Side-chain swaps in a nanobody against a bacterial sugar-binding protein

The target was a sugar-binding protein from Gammaproteobacteria, or possibly one domain of it: MTNPPTATRPITPENCRYYMTYTGIQLPLKLVNELEPGAISNRNTYFLAEYDDAGRVTLCQKVVYGEIELEHRYHYHDNGNLKRAEILNAENETHVMQYTEQGRMIAI

The starting binder was a nanobody of 115 residues: QVQLQESGGGLVQAGGSLRLSCAVSGITSGFLAMYWYRQAPGKQRELVAIIYGDGSTEYADSAKGRFTISRDNTKNTVYLQMDNLKPEDTAVYYCNALLPASSYWGQGTQVTVSS

The predicted pose of the binder on its target:
């Protein structure tokens, strides 16, 4: 049994967007069914995403009952391909996925 | 719903071998990674091995050369082959599945290595 983390609501930059869910198993997550910010107050579960100036997602959080249950942080190669995904769960366990510039998985 | 069930634990003499299994149900799309962890009495839970969705693997130093993680997609099962077991390998072994938005744990299986 784990307590949900005591999450501080992230400081939301102007490029933050909200979504109902995701589809598939790719990284970065393919978030779908975008929500207006005002609509999230009526939902128990939603996804939050922050974007860099190039429009690439750099942070994705799953929020359940106001608590962050999962967080992905994304880093990119200079060519725009995913380089690293850091996945944190509610128990502060970190999972790291790394990729070559060509998109192949790297054993850590 | 996703469920993980470990099996294959038990009592074995030092130098012996065991093969742990983690049967996964409720997953329809695959996983980003599957992990084996272990926790001995009075110790923190520690990583043993990882298998990623593309089949690549990684091992903790304590497991390298003795343990092999593998999977059988036709049975939706992940294995940990443990060879040359030592008393310090005695622990409850847990499997863990990482999906894009969730992770899931099994309940554990006891491995006891006697001298």
């Amino acid at each position: 049994m784990t307590n949900p983390p005591t999450a501080t609501r992230p400081i939301t930059p102007e490029n933050c967007r909200y979504y109902m869910t995701y589809t598939g198993i790719q990284l970065p997550l393919k978030l779908v069914n975008e929500l207006e910010p005002g609509a999230i107050s009526n939902r128990n579960t939603y996804f939050l995403a922050e974007y860099d100036d190039a429009g690439r997602v750099t942070l994705c959080q799953k929020v359940v009952y106001g608590e962050i249950e999962l967080e992905h942080r994304y880093h990119y190669h200079d060519n725009g391909n995913l380089k690293r995904a850091e996945i944190l769960n509610a128990e502060n366990e970190t999972h790291v996925m790394q990729y070559t510039e060509q998109g192949r998985m790297i054993a850590i | 719903q996703v469920q993980l069930q470990e099996s294959g634990g038990g009592l074995v003499q030092a130098g012996g071998s065991l093969r742990l299994s983690c049967a996964v149900s409720g997953i329809t799309s695959g996983f980003l990674a599957m992990y084996w962890y272990r926790q001995a009495p009075g110790k923190q839970r520690e990583l043993v091995a990882i298998i990623y969705g593309d089949g690549s693997t990684e091992y903790a130093d304590s497991a390298k050369g003795r343990f092999t993680i593998s999977r059988d997609n036709t049975k939706n099962t992940v294995y940990l082959q443990m060879d040359n077991l030592k008393p310090e390998d005695t622990a409850v072994y847990y499997c863990n599945a990482l999906l894009p938005a969730s992770s899931y744990w099994g309940q554990g299986t006891q491995v006891t290595v006697s001298s």

The site comprised target strand residues F47, K62, L70, H72, I87, N89, E93, H95 and M97, flanked by loop residues between Y22 and L29 and from M105 to I108. Numbering is sequential along each chain and follows no antibody scheme. All structures and binding effects here were computed, and none was measured experimentally. Each trial made one swap in the incumbent, the best design up to that point.

The first trial made the swap G30→D in CDR1, where glycine only grazed target I25. The modelled interaction got stronger, and D30 was carried forward. Aspartate packed against I25, the backbone of binder A101 gained a hydrogen bond to target K62, and binder D54 eased away from target M105. Both the added surface and a less flexible loop may have helped.

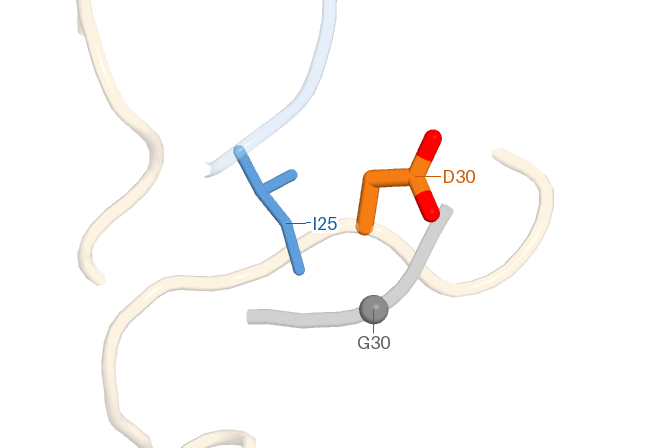
G30→D beside target I25, with the old side chain gray, the new one orange and target residues blue. Throughout, dashed lines are the polar contacts of just the one model drawn; some don't hold up in repeat predictions, and the text doesn't count them.

Y52→L replaced a CDR2 tyrosine that lay against target M97 and M105. This was predicted to weaken binding, so tyrosine stayed. Leucine reached only M105, and a hydrogen bond from binder W105 to target E93 disappeared. A broad aromatic face probably spanned the methionines better than a short aliphatic chain.

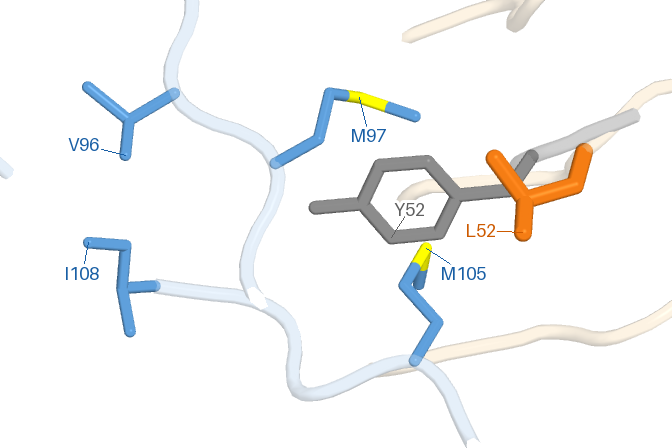
Y52→L with target V96, M97, M105 and I108.

In CDR3, L98→F changed a leucine nestled against target I87 and H95. The variant was a much poorer predicted binder than the incumbent and could not be placed reliably on the target. The rigid ring may have needed more room than this spot offered.

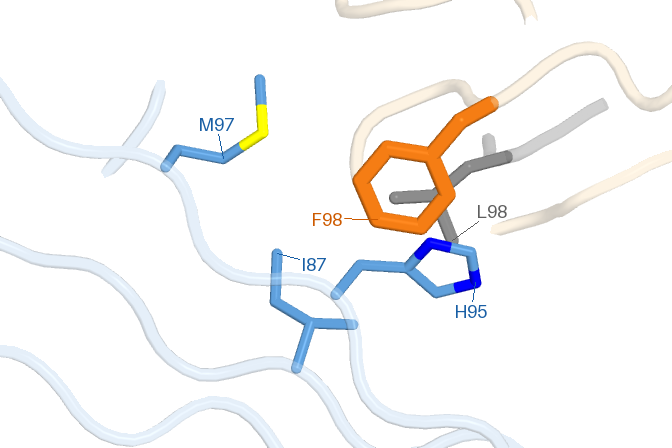
L98→F with target I87, H95 and M97.

Y35→T altered a CDR1 tyrosine that both packed against target H95 and hydrogen-bonded to it. The modelled interaction became far weaker, and no dependable complex emerged. Threonine kept a hydroxyl, but presumably on too short a side chain to reach the histidine.

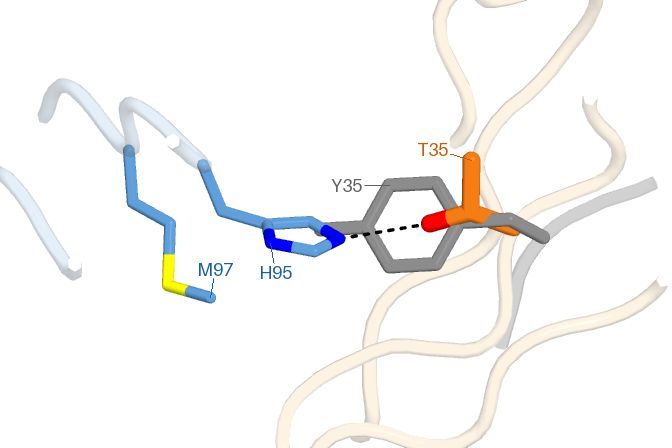
Y35→T with target H95 and M97.

L98→Y returned to the leucine resting on target I87 and H95. It underperformed badly in silico, leaving the binding mode unresolved. Adding a hydroxyl to the ring evidently did not make an aromatic residue fit.

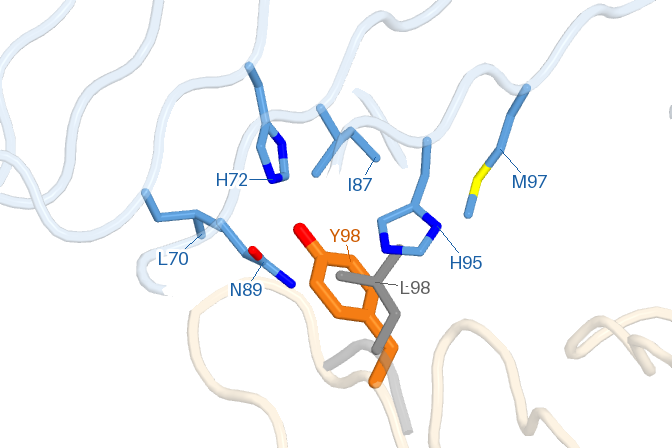
L98→Y with target L70, H72, I87, N89, H95 and M97.

L98→I offered target I87 and H95 an isomer of the same leucine. This was predicted to weaken binding sharply, again without a credible placement. Size alone therefore could not explain the preference for leucine. Isoleucine branches closer to the backbone, which may have spoiled the packing or the loop's shape.

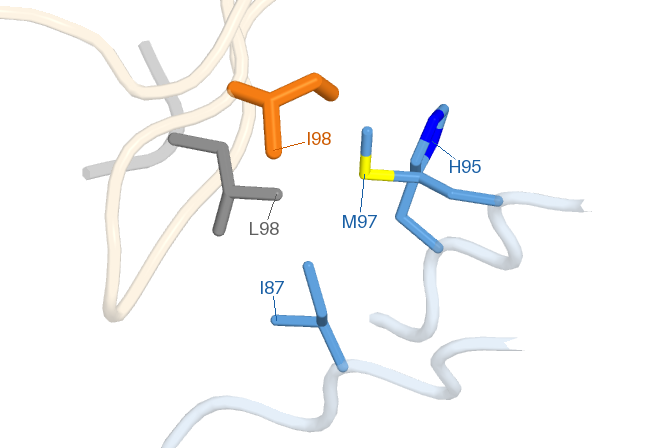
L98→I with target I87, H95 and M97.

S103→G removed a CDR3 serine that hydrogen-bonded to target N89. The result was a far poorer predicted binder, with an uncertain position on the target. Glycine has no hydroxyl to offer and allows more backbone motion, and either could have been responsible.

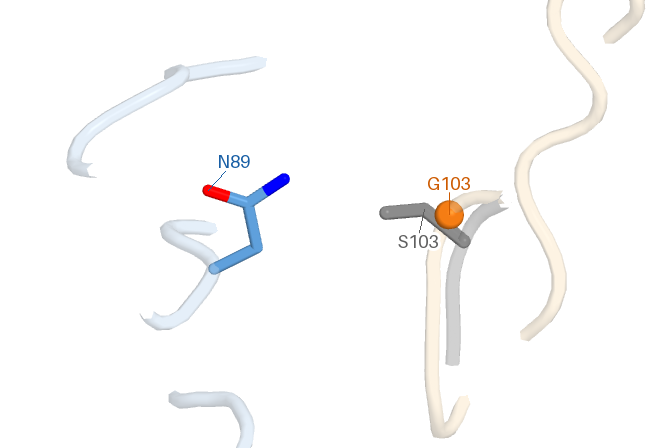
S103→G near target N89, with the variant overlaid on the earlier design's pose.

Next door, S102→P replaced a serine that merely brushed target L70. The modelled interaction got much weaker, and the nanobody found no convincing orientation. So light a contact hardly explained the loss; proline may instead have forced an unsuitable backbone conformation on CDR3.

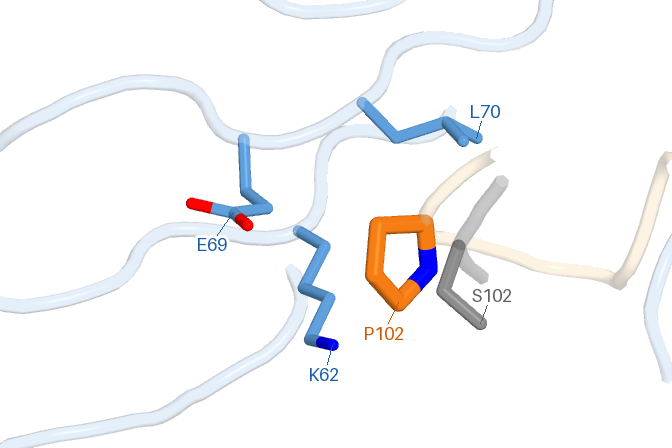
S102→P near target K62, E69 and L70, with the variant overlaid on the earlier design's pose.

P100→H changed a CDR3 proline that packed against target Y22 and I25 while its backbone hydrogen-bonded to target H72. The variant greatly underperformed the incumbent in silico and gave no trustworthy complex. Histidine probably lacked both the compact nonpolar shape and the backbone restraint of proline.

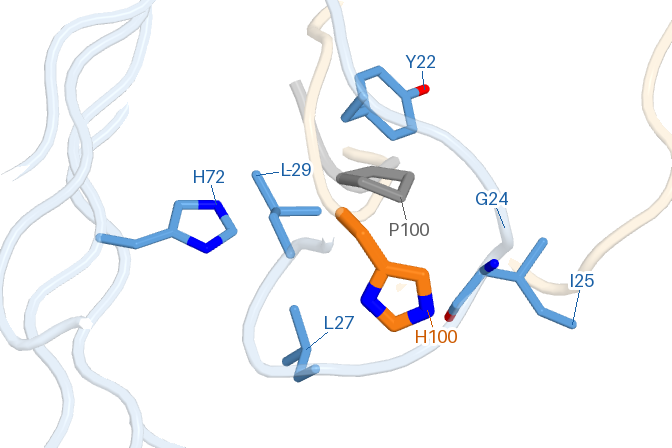
P100→H with target Y22, G24, I25, L27, L29 and H72.

D54→L exchanged a CDR2 aspartate that by then only skimmed target M105. The swap was predicted to strengthen binding greatly, and it joined D30 in the incumbent. Yet leucine made no persistent contact with the target. Elsewhere, binder N96 took over from binder Y35 in hydrogen-bonding to target H95. The contacts did not explain the size of the gain, although removing a charge near a nonpolar patch may have contributed.

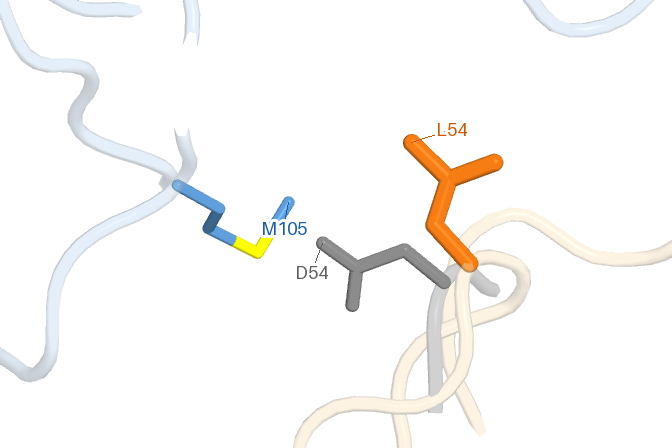
D54→L beside target M105.

A101→D altered a CDR3 alanine that sat against target Y22, F47 and K62, with a backbone hydrogen bond to the lysine. The variant was a better predicted binder and became the incumbent. Aspartate kept the packing and formed a salt bridge with K62 in place of the backbone bond. Pairing opposite charges was the likely source of the gain.

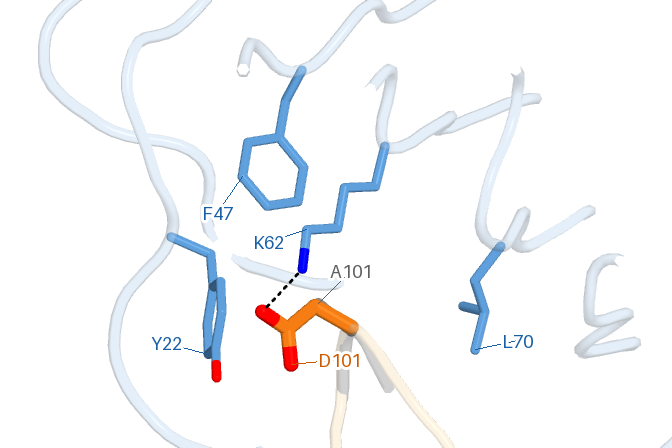
A101→D with target Y22, F47, K62 and L70.

S102→G revisited the serine at the edge of target L70. The modelled interaction weakened, and the swap was dropped. The nanobody adopted a different pose, with glycine lightly touching target I87 and H95. Since both proline and glycine were disfavored, serine probably helped to set the shape of the loop.

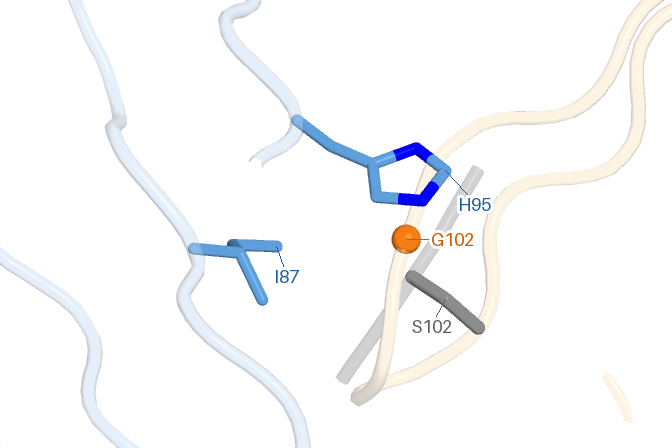
S102→G near target I87 and H95, with the old binder overlaid on the new pose.

P100→F replaced the proline, which now packed against target Y22, I25 and L29 and retained its backbone bond to H72. The variant underperformed by a wide margin in silico. Phenylalanine kept those contacts and also reached target Q26 and L27, while hydrogen bonds returned from binder Y35 to target H95 and from the binder D101 backbone to target K62. However, binder L32 left target I25, and binder N96 and W105 lost their hydrogen bonds to target H95 and E93. The ring seemed to gain its own contacts by displacing others.

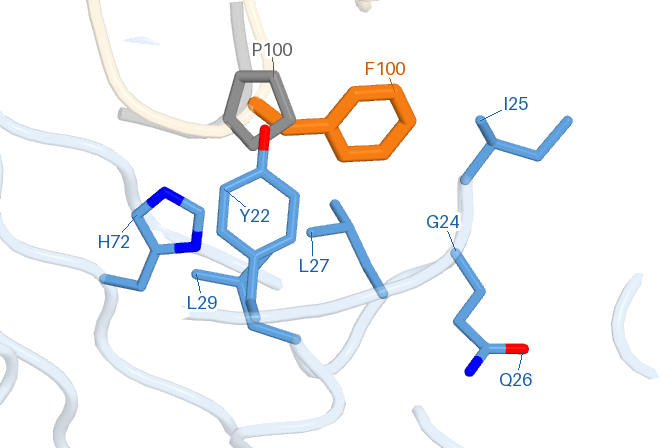
P100→F with target Y22, G24, I25, Q26, L27, L29 and H72.

L98→Y was tried again in the updated incumbent, where leucine still lay against target I87 and H95. It was predicted to weaken binding severely, and the complex remained ill-defined. The intervening swaps had apparently made no room for tyrosine.

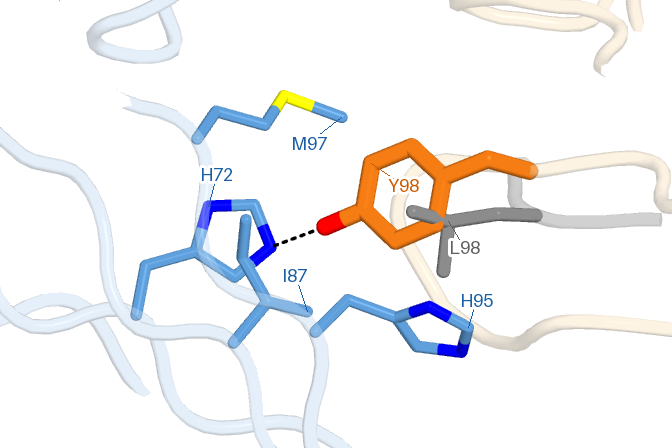
L98→Y with target H72, I87, H95 and M97.

In CDR1, L32→F enlarged a leucine that leaned on target I25 and L27. This gave a much poorer predicted binder with no reliable docking position. The ring may have crowded a target loop that leucine already fitted closely.

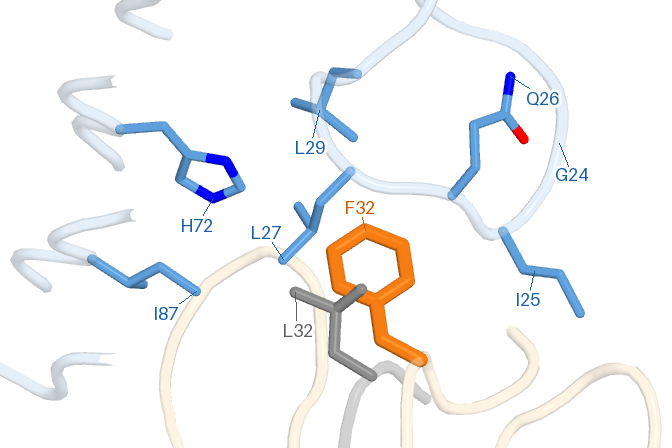
L32→F with target G24, I25, Q26, L27, L29, H72 and I87.

E58→R reversed the charge of a CDR2 glutamate that packed against target A107 and hydrogen-bonded to the backbone of target I108. Predicted binding was essentially unchanged, and glutamate was retained. Arginine bonded to the backbone of target M105 and packed against I108 instead. This stretch seemed to accept a long polar side chain of either charge.

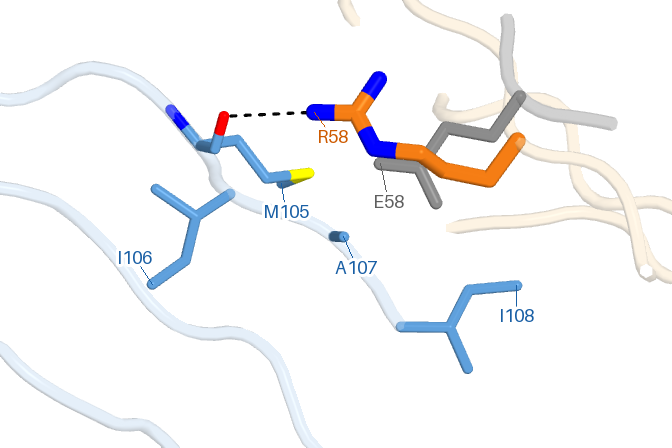
E58→R with target M105, I106, A107 and I108.

Y35→F removed the hydroxyl from a tyrosine that still packed against target H95 but no longer hydrogen-bonded to it. The modelled interaction got far weaker, and tyrosine stayed. Phenylalanine made only glancing contact with H95. The hydroxyl may have helped to position the ring or supplied part of the contact surface. Together with the threonine result, this suggested that neither ring nor hydroxyl sufficed alone.

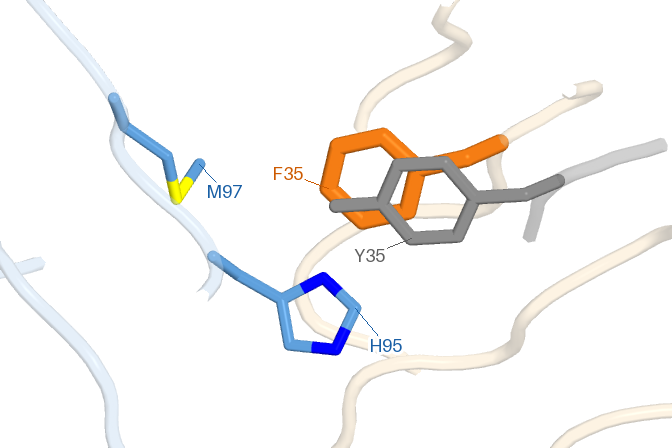
Y35→F with target H95 and M97.

P100→W put the largest side chain in place of the proline that met target Y22, I25, L29 and H72. The variant underperformed heavily in silico and could not be positioned with any certainty. As with histidine and phenylalanine, added bulk and lost backbone restraint were plausible causes.

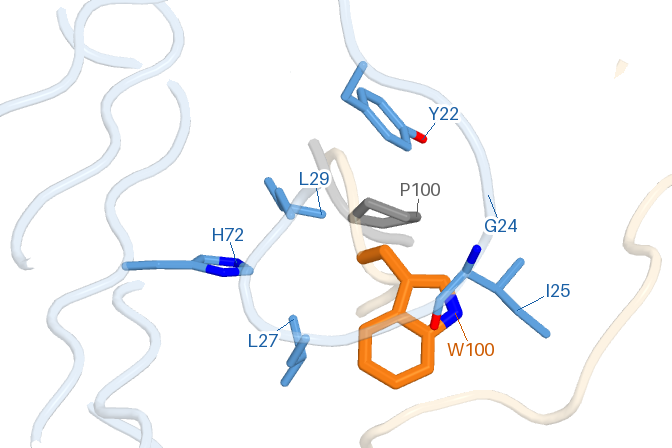
P100→W with target Y22, G24, I25, L27, L29 and H72.

The best design carried G30→D, D54→L and A101→D. It was a far better predicted binder than the starting nanobody, and its interface was modelled with confidence. Its sequence was: QVQLQESGGGLVQAGGSLRLSCAVSGITSDFLAMYWYRQAPGKQRELVAIIYGLGSTEYADSAKGRFTISRDNTKNTVYLQMDNLKPEDTAVYYCNALLPDSSYWGQGTQVTVSS

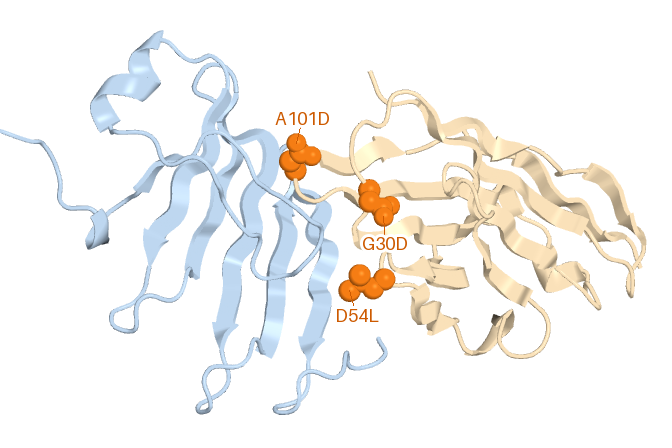
The final complex, with the target pale blue, the binder pale orange and the side chains that differ from the start as orange spheres.

For this target, the predictions favored a closely fitted core: binder L98 against target I87 and H95, binder P100 against target Y22, I25 and L29 with a backbone bond to H72, and binder L32 against target I25 and L27. They favored tyrosines at binder 35 and 52, facing target H95 and the M97 and M105 pair respectively. Around these, the preferred residues were aspartate at binder 101 to pair with target K62, serine at 103 to bond with target N89, and serine at 102, probably for loop shape. Binder N96 and W105 added hydrogen bonds to target H95 and E93, but were never varied.

At the margins, the predictions preferred aspartate to glycine at binder 30 and leucine to aspartate at 54, while 58 accepted either glutamate or arginine. They argued against aromatic rings at binder 32, 98 and 100, isoleucine at 98, trimming either tyrosine, glycine at 102 or 103, and proline at 102.